Nanobody variants against the Stonin-1 SHD domain

Target, the SHD domain of mouse Stonin-1: GWSFMLRIPEKKNMMSSRQWGPIFLKVLPGGILQMYYEKGLEKPFKEFQLDPHCRLSEPKLENFSMAGKIHTVKVEHVSYSEKRKYHAKTEVVHEPEVEQMLKLGSTEHRDFLEFLTTVEEELIKLPATAKPKN

Starting nanobody, numbered sequentially rather than by an antibody scheme: EVQLVESGGGLVQPGGSLTLSCAASGSISWFLLMAWYRQAPGKKRELVAEILYDGDANYMDSVKGRFTISRDNAKNSVYLQMNSLRAEDTAVYYCAADVFDDFGTSEYHWGQGTLVTVSS

Computed backbone of the complex, before any changes:
Amino acid sequence: GWSFMLRIPEKKNMMSSRQWGPIFLKVLPGGILQMYYEKGLEKPFKEFQLDPHCRLSEPKLENFSMAGKIHTVKVEHVSYSEKRKYHAKTEVVHEPEVEQMLKLGSTEHRDFLEFLTTVEEELIKLPATAKPKN
Amino acid sequence: EVQLVESGGGLVQPGGSLTLSCAASGSISWFLLMAWYRQAPGKKRELVAEILYDGDANYMDSVKGRFTISRDNAKNSVYLQMNSLRAEDTAVYYCAADVFDDFGTSEYHWGQGTLVTVSS
Repeated sequence: GWSFMLRIPEKKNMMSSRQWGPIFLKVLPGGILQMYYEKGLEKPFKEFQLDPHCRLSEPKLENFSMAGKIHTVKVEHVSYSEKRKYHAKTEVVHEPEVEQMLKLGSTEHRDFLEFLTTVEEELIKLPATAKPKN
Repeated sequence: EVQLVESGGGLVQPGGSLTLSCAASGSISWFLLMAWYRQAPGKKRELVAEILYDGDANYMDSVKGRFTISRDNAKNSVYLQMNSLRAEDTAVYYCAADVFDDFGTSEYHWGQGTLVTVSS
């Protein structure tokens, strides 16, 4: 597991402008991401199950006004939806839709790379199921 | 479904104290932000205090030093200790909560409200 940070999305009517919150992050066999308030707790506050339609975004090194430089990555879910193209004949076109599920970060480059590698290895191992879970 | 249940409201004299409690229940076990709002008759609902998952708290200016927000993450509960109460604190107080996995404009989950009356 690693000391990581979870992106705090902007919320309507929120007083705080805090960008990142500390977590302790584990990746379990079977592609289960567990997030804890701090190291050593018995139960995670949040679990996220990877499925074969999940991917990692291109990692970035970003600079934030309060948090400083952070290596960041998004966990994304790719699904397909039907879209009608007026420039094509009458055919329905299936285009991918990308949904951001989590945005994670670390100030420690080695921990960040280890996390990326661990998740990619788990994504490869996931069984090919018929349909993605919502 | 997420449900928020407030308790602790009532009638209190000026200078008195009350503790408001709010317990969250449902399938979601974690909230990014928990907050107290209030609405006095004829006025807009206003944010009184908020507290992030890690305990970082913020307050409206008029309650700083008198009110303290706290949360118990194991119980998914938030509290508002109100001291040195004044007539202008009379309002219906609402518990509000938001979850961590909503990236964008989100709507709060709301309680039904608890009435606080500060009167001689």

All structures and binding effects here are computed, not measured, and may be mistaken.

Step 1. Swapping the binder's Leu33 to His in CDR1 sends computed binding far down. Leu33 rests against target Met14, whereas the His variant cannot be placed reliably on the target. A polar ring may be a poor partner for the greasy methionine side chain. The starting design remains the running best.

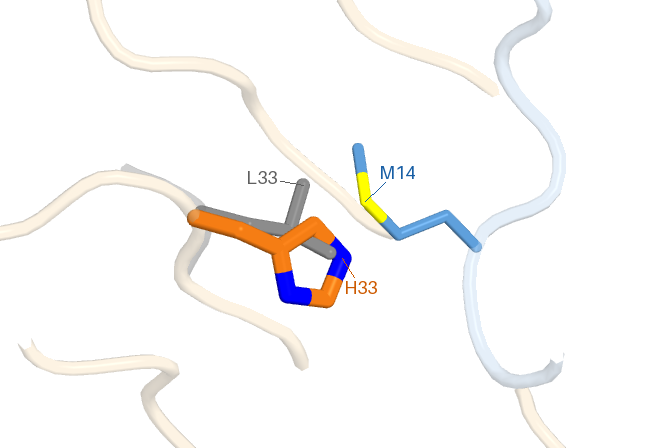
Leu33 to His beside target Met14, with the old side chain gray, the new one orange and the target blue. These views use one predicted model apiece and draw its polar contacts as dashes; only those that persist from model to model count as bonds in the text.

Step 2. Asp102 to Gln in CDR3 is predicted to diminish binding greatly, and is dropped. Asp102 only grazes target Pro9 and Lys11, yet the variant has no dependable binding position. Removing a negative charge near a lysine may matter, though such light contacts hardly explain so large a loss.

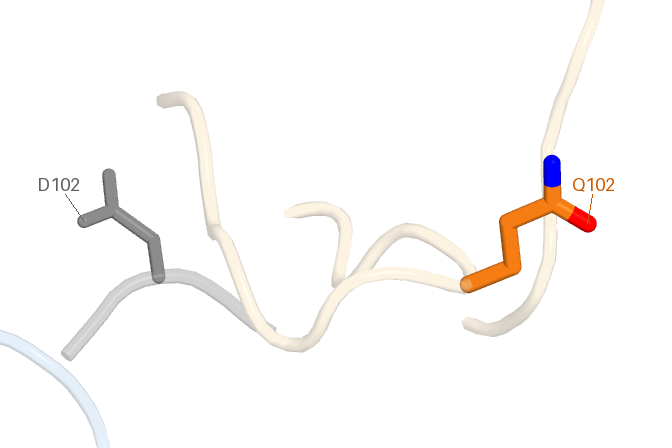
Asp102 to Gln, with the old binder overlaid on the new pose and no target residue near enough to draw.

Step 3. With Asp101 to Asn, Phe103 to Ala and Ser106 to Pro, all in CDR3, predicted affinity is far lower. Phe103 lies against target Pro9, Gln100, Leu102 and Lys103, while Asp101 and Ser106 just reach target Lys46 and Lys11, respectively. The variant's placement is uncertain. Losing the ring or constraining the loop with proline could be responsible, but the effects cannot be separated, and none of these swaps is kept.

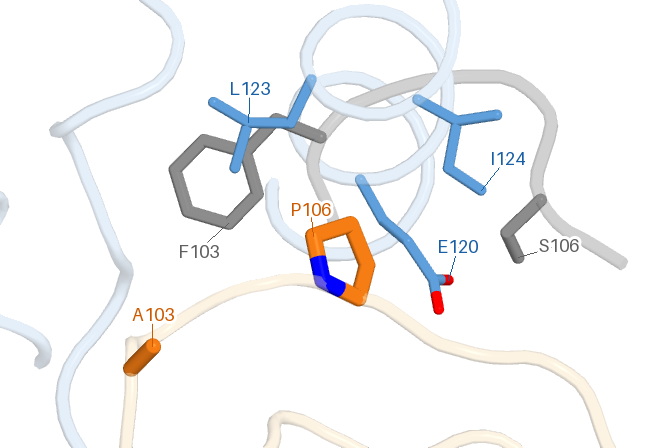
Phe103 to Ala and Ser106 to Pro, with the old binder overlaid on the new pose near target Glu120, Leu123 and Ile124.

Step 4. Asp54 to Glu in CDR2 makes the design much less likely to bind, by the model. Asp54 forms a salt bridge with target Arg18. Glu keeps the charge and adds a methylene, but yields no trustworthy complex, which suggests that negative charge alone does not satisfy this site. The start is still the running best.

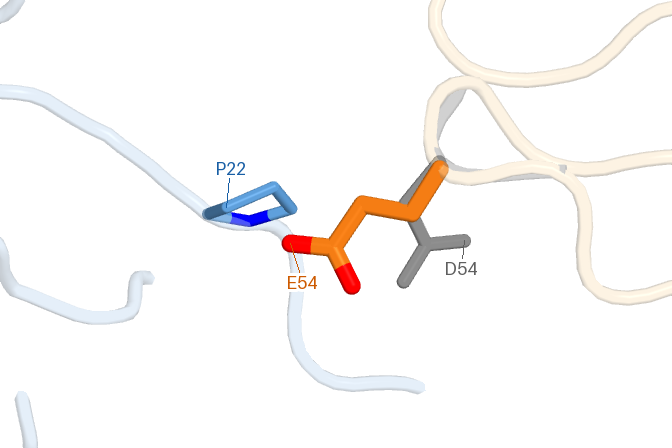
Asp54 to Glu near target Pro22, with the old binder overlaid on the new pose.

Step 5. Tyr53 to Trp and Asp54 to Trp in CDR2, together with Asp101 to Asn in CDR3, are predicted to boost binding, and give a new running best. Like the tyrosine, Trp53 touches target Gly21 and Tyr37 and hydrogen-bonds to the Pro22 backbone. It gives up the bond to Gly21 but spreads onto target Leu6, Ile8, Pro22 and Ile23. Trp54 trades the salt bridge for packing against target Ile8, Arg18, Gly21 and Pro22, while Asn101 makes no lasting contact. Elsewhere, the binder's Phe31 backbone bonds to target Tyr37 and its Asp102 pairs with target Lys46, though its Phe103 loses some packing. Broad rings plausibly suit this largely nonpolar patch, where glycine leaves the backbone accessible, but no single swap can take the credit.

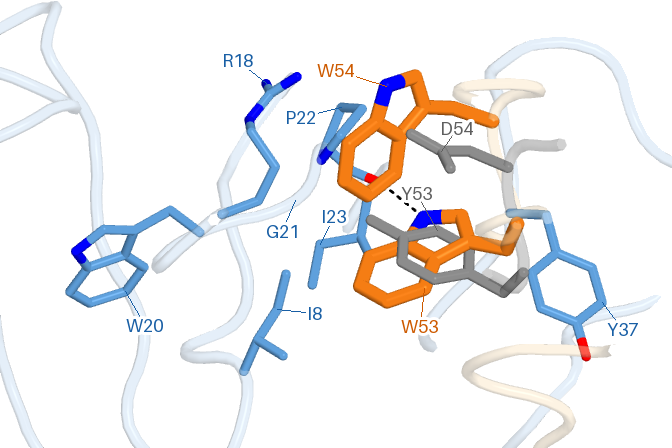
Tyr53 to Trp and Asp54 to Trp among target Ile8, Arg18, Trp20, Gly21, Pro22, Ile23 and Tyr37.

Step 6. Glu107 to Lys in CDR3 leaves computed binding about the same, and is not carried forward. Glu107 brushes target Lys11, and Lys107 has no consistent partner. Other contacts rearrange, with binder Phe100 leaving target Pro9 for Leu6, Met35 and Lys46. Tolerance of a charge reversal suggests that this position is peripheral.

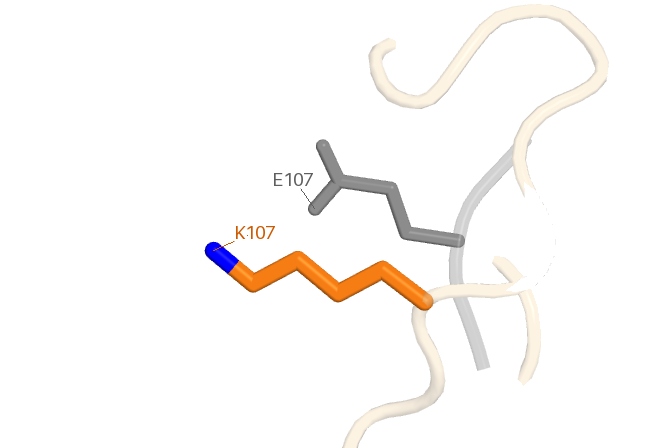
Glu107 to Lys, with no target residue near enough to draw.

Step 7. After Leu32 to Ile in CDR1, the design is expected to be a stronger binder and becomes the running best. Both isomers only skim target Ile8 and Pro9, so the differences lie elsewhere. Binder Ile28 gains target Phe45, Trp30 gains target Pro9, and framework Asn73 hydrogen-bonds to target Glu38, while binder Glu50 lets go of target Met14 and Ser16. Branching closer to the backbone may settle CDR1 in a way that helps its neighbours.

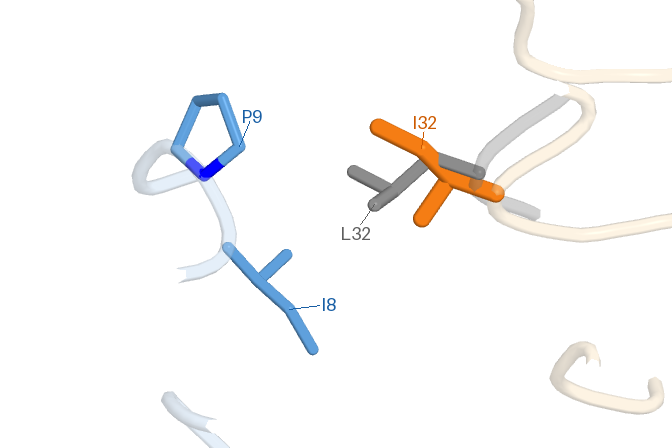
Leu32 to Ile next to target Ile8 and Pro9.

Step 8. Glu50 to Leu in CDR2 lowers predicted affinity sharply, so Glu stays. Glu50 leans on target Met15, but Leu50 finds no stable contact, despite being more hydrophobic. The salt bridge from binder Asp56 to target Arg18 also disappears, as does the packing of binder Trp30 on target Tyr37. The cost may come from this wider disturbance.

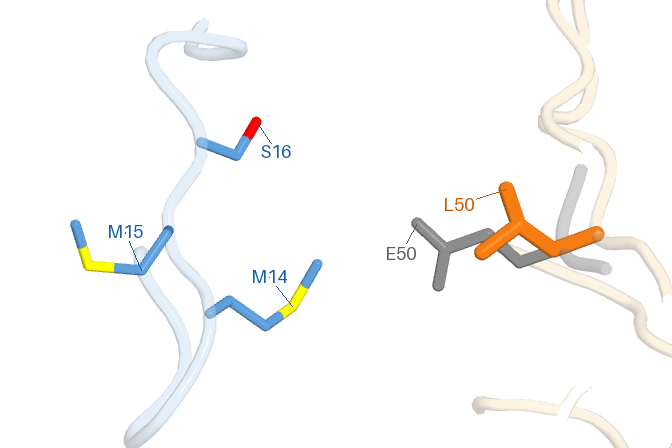
Glu50 to Leu beside target Met14, Met15 and Ser16.

Step 9. When Ile28 to Val and Leu33 to Trp in CDR1 join Asn58 to Leu in CDR2, computed binding goes down. Trp33 sits more fully on target Met14, and Leu58 adds target Ser16 to the existing Met15 contact. The shorter Val28, however, loses target Phe45, and the binder's Ser29 and Trp30 both lose target Tyr37. Losses at the start of CDR1 may outweigh the gains, although no swap is isolated. The running best holds.

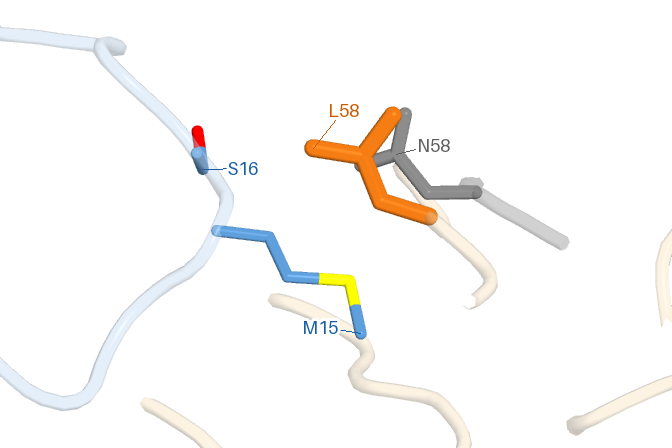
Asn58 to Leu with target Met15 and Ser16.

Step 10. With Trp54 to Phe in CDR2, predicted affinity is essentially unchanged, and Trp is retained. Phe54 covers the same target residues, Ile8, Arg18, Gly21 and Pro22, while CDR1 exchanges some contacts for others. A smaller aromatic face appears sufficient for this surface.

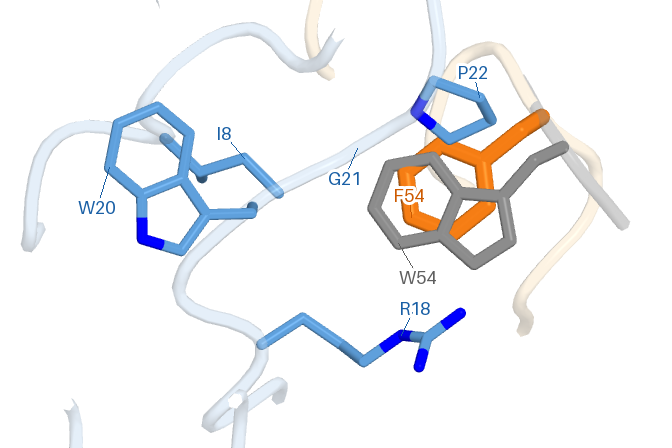
Trp54 to Phe against target Ile8, Arg18, Trp20, Gly21 and Pro22.

Step 11. Leu52 to Met in CDR2 makes binding more likely, by the model, and enters the running best. Leu52 has only a glancing contact with target Met14, and Met52 has equally faint ones with target Ile8 and Arg18. A flexible, unbranched chain might fit better beside the binder's tryptophans, but the contacts do not explain the gain.

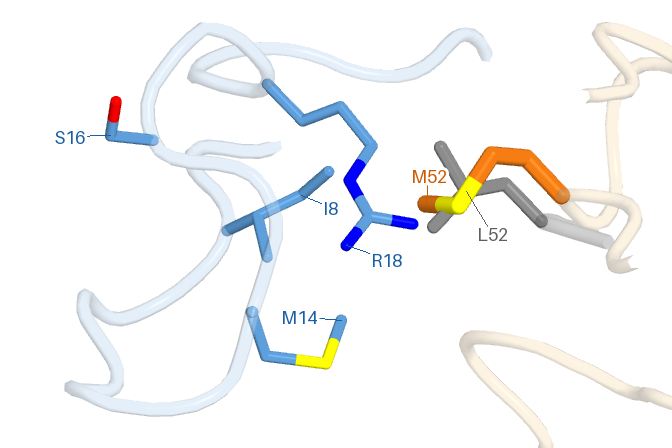
Leu52 to Met near target Ile8, Met14, Ser16 and Arg18.

Step 12. Trp53 to Thr in CDR2 is expected to give a far weaker binder, and is set aside. Trp53 lies on target Ile8, Gly21 and Tyr37 and hydrogen-bonds to the Pro22 backbone. With Thr, no convincing arrangement emerges. Threonine is probably too short to span that surface or reach the same backbone partner.

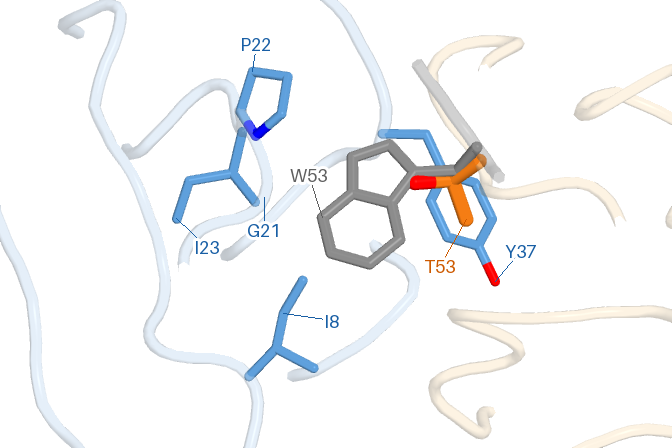
Trp53 to Thr among target Ile8, Gly21, Pro22, Ile23 and Tyr37.

Step 13. Combining Glu50 to Trp and Trp54 to Met in CDR2 with Phe100 to Tyr in CDR3 drives computed binding steeply down. In the running best, Glu50 no longer has a regular partner, Trp54 covers target Ile8, Gly21 and Pro22, and Phe100 meets target Pro9. The variant's position is too uncertain to read new contacts from. Bulk at 50, a missing ring at 54 or a hydroxyl at 100 could each contribute, and all are discarded.

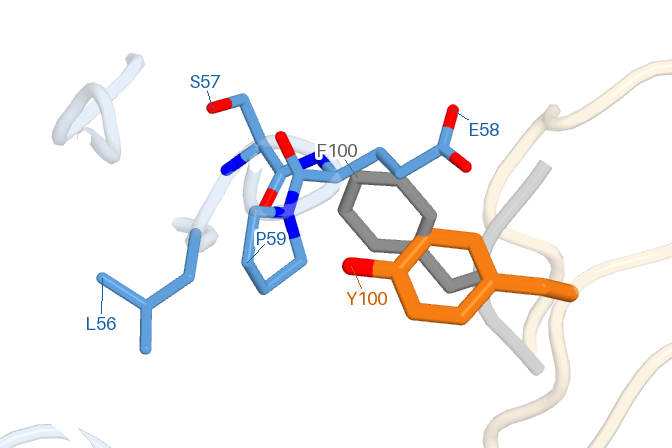
Phe100 to Tyr, with the old binder overlaid on the new pose near target Leu56, Ser57, Glu58 and Pro59.

Step 14. For Ile28 to Leu in CDR1, predicted affinity is slightly higher, and the variant becomes the running best. Ile28 contacts target Phe45, whereas Leu28 lies along the surrounding Pro44, Lys46 and Glu47. Moving the branch outward may let the side chain follow more of this stretch, including the nonpolar stems of its charged residues.

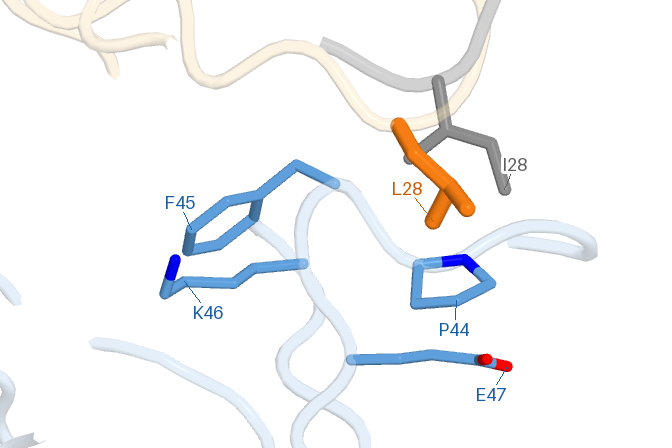
Ile28 to Leu along target Pro44, Phe45, Lys46 and Glu47.

Step 15. Trp30 to Ser in CDR1 is predicted to diminish binding severely. Trp30 nestles among target Leu6, Ile8, Pro9 and Phe45, while Ser30 offers only a hydrogen bond to the Phe45 backbone. The binder shifts, picking up target Met14 and Met15 but losing the bond from its Asn73 to target Glu38 and the salt bridge from its Asp98 to target Lys11. The large ring seems to act as a hydrophobic anchor, and it stays.

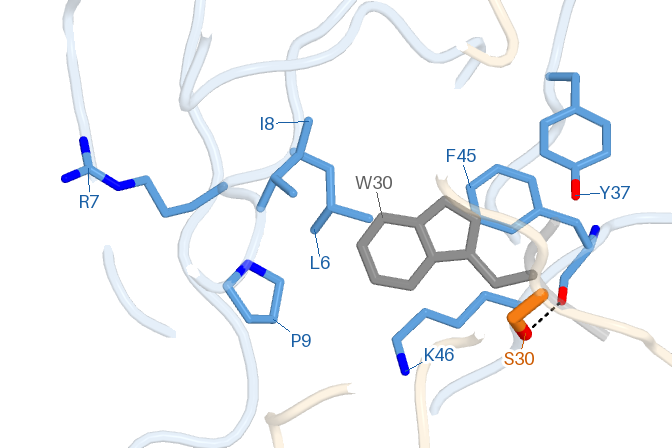
Trp30 to Ser amid target Leu6, Arg7, Ile8, Pro9, Tyr37, Phe45 and Lys46.

Step 16. Together, Trp30 to Ser in CDR1, Trp53 to Tyr in CDR2 and Phe103 to Leu in CDR3 leave the design far less likely to bind, by the model. Ser30 holds only target Phe45. Tyr53 adds a hydrogen bond to the target's Gly21 backbone but loses Ile8. Leu103 fleetingly meets the target around Gln100, where Phe103 is by now disengaged. Ser30 alone is very costly in step 15 and could account for this result, leaving the other swaps unresolved. The running best is unchanged.

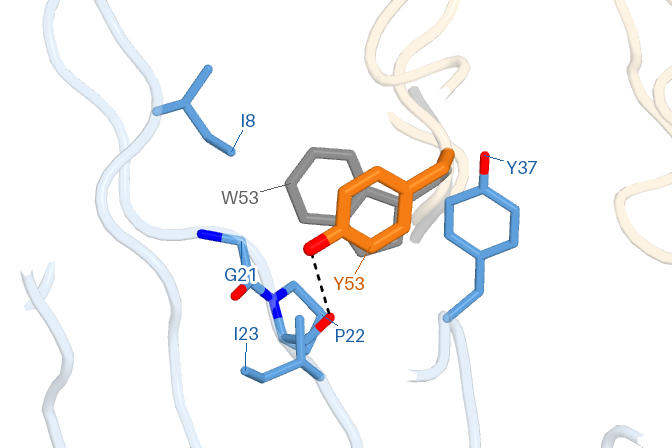
Trp53 to Tyr beside target Ile8, Gly21, Pro22, Ile23 and Tyr37.

Step 17. On swapping Ser106 to Glu in CDR3, computed binding stays about level, so Ser is kept. Ser106 already touches and hydrogen-bonds to target Lys11. Glu106 makes a salt bridge there and bonds to the target backbone at Lys12 and Asn13, but binder Leu28 loses target Pro44 and binder Ser29 loses target Tyr37. Those losses, or the cost of stripping water from a charge, may cancel the benefit.

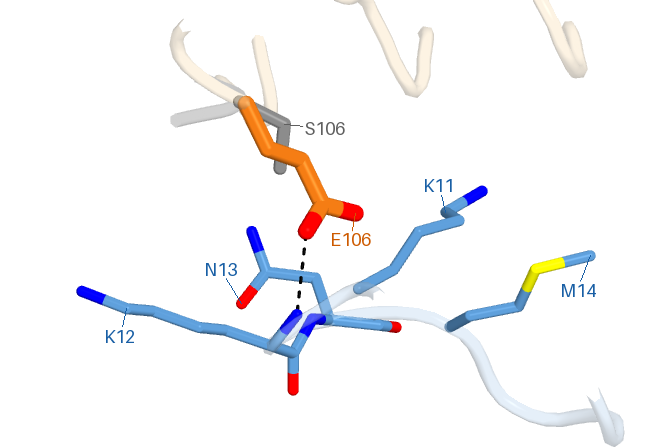
Ser106 to Glu near target Lys11, Lys12, Asn13 and Met14.

The best design overall comes from step 14 and is expected to be a far stronger binder than the start, with a confidently modelled interface. It carries Ile28 to Leu, Leu32 to Ile, Leu52 to Met, Tyr53 to Trp, Asp54 to Trp and Asp101 to Asn.

Final sequence: EVQLVESGGGLVQPGGSLTLSCAASGSLSWFILMAWYRQAPGKKRELVAEIMWWGDANYMDSVKGRFTISRDNAKNSVYLQMNSLRAEDTAVYYCAADVFNDFGTSEYHWGQGTLVTVSS

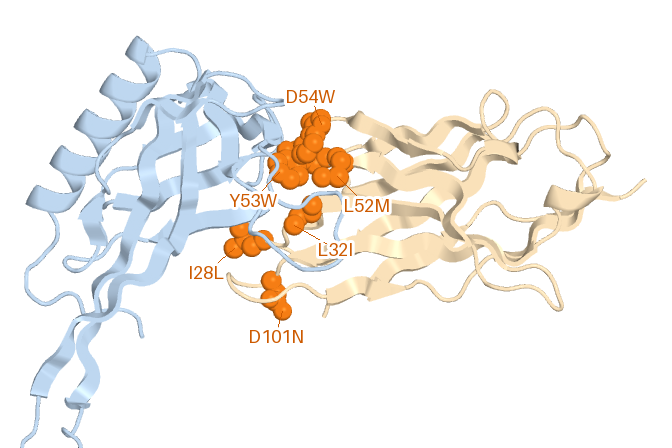
The whole final complex, with the target pale blue, the binder pale orange and side chains that differ from the start as orange spheres.

Against this target, the predictions favor large aromatic side chains from CDR1 and CDR2 gathered around target Ile8. Binder Trp30 also covers target Leu6, Pro9 and Phe45, and binder Trp53 reaches target Gly21 and Tyr37 while bonding to the Pro22 backbone. At binder position 54, Trp and Phe serve about equally. Around this core, shape matters among similar nonpolar residues: Ile is preferred at 32, Met at 52 and, slightly, Leu at 28. Polar support comes from the binder's Ser29 and Phe31 backbones at target Tyr37, its Asn73 at target Glu38, and its Asp98 and Ser106 at target Lys11.

The predictions argue against small polar residues at binder positions 30 and 53, and against His33, Leu50, Glu54 and Gln102 in the designs where they are tried, so even lightly engaged positions can be sensitive. Charge changes at 106 and 107 bring no computed advantage, and extra contact with target Met14 and Met15 does not make up for a loosened CDR1.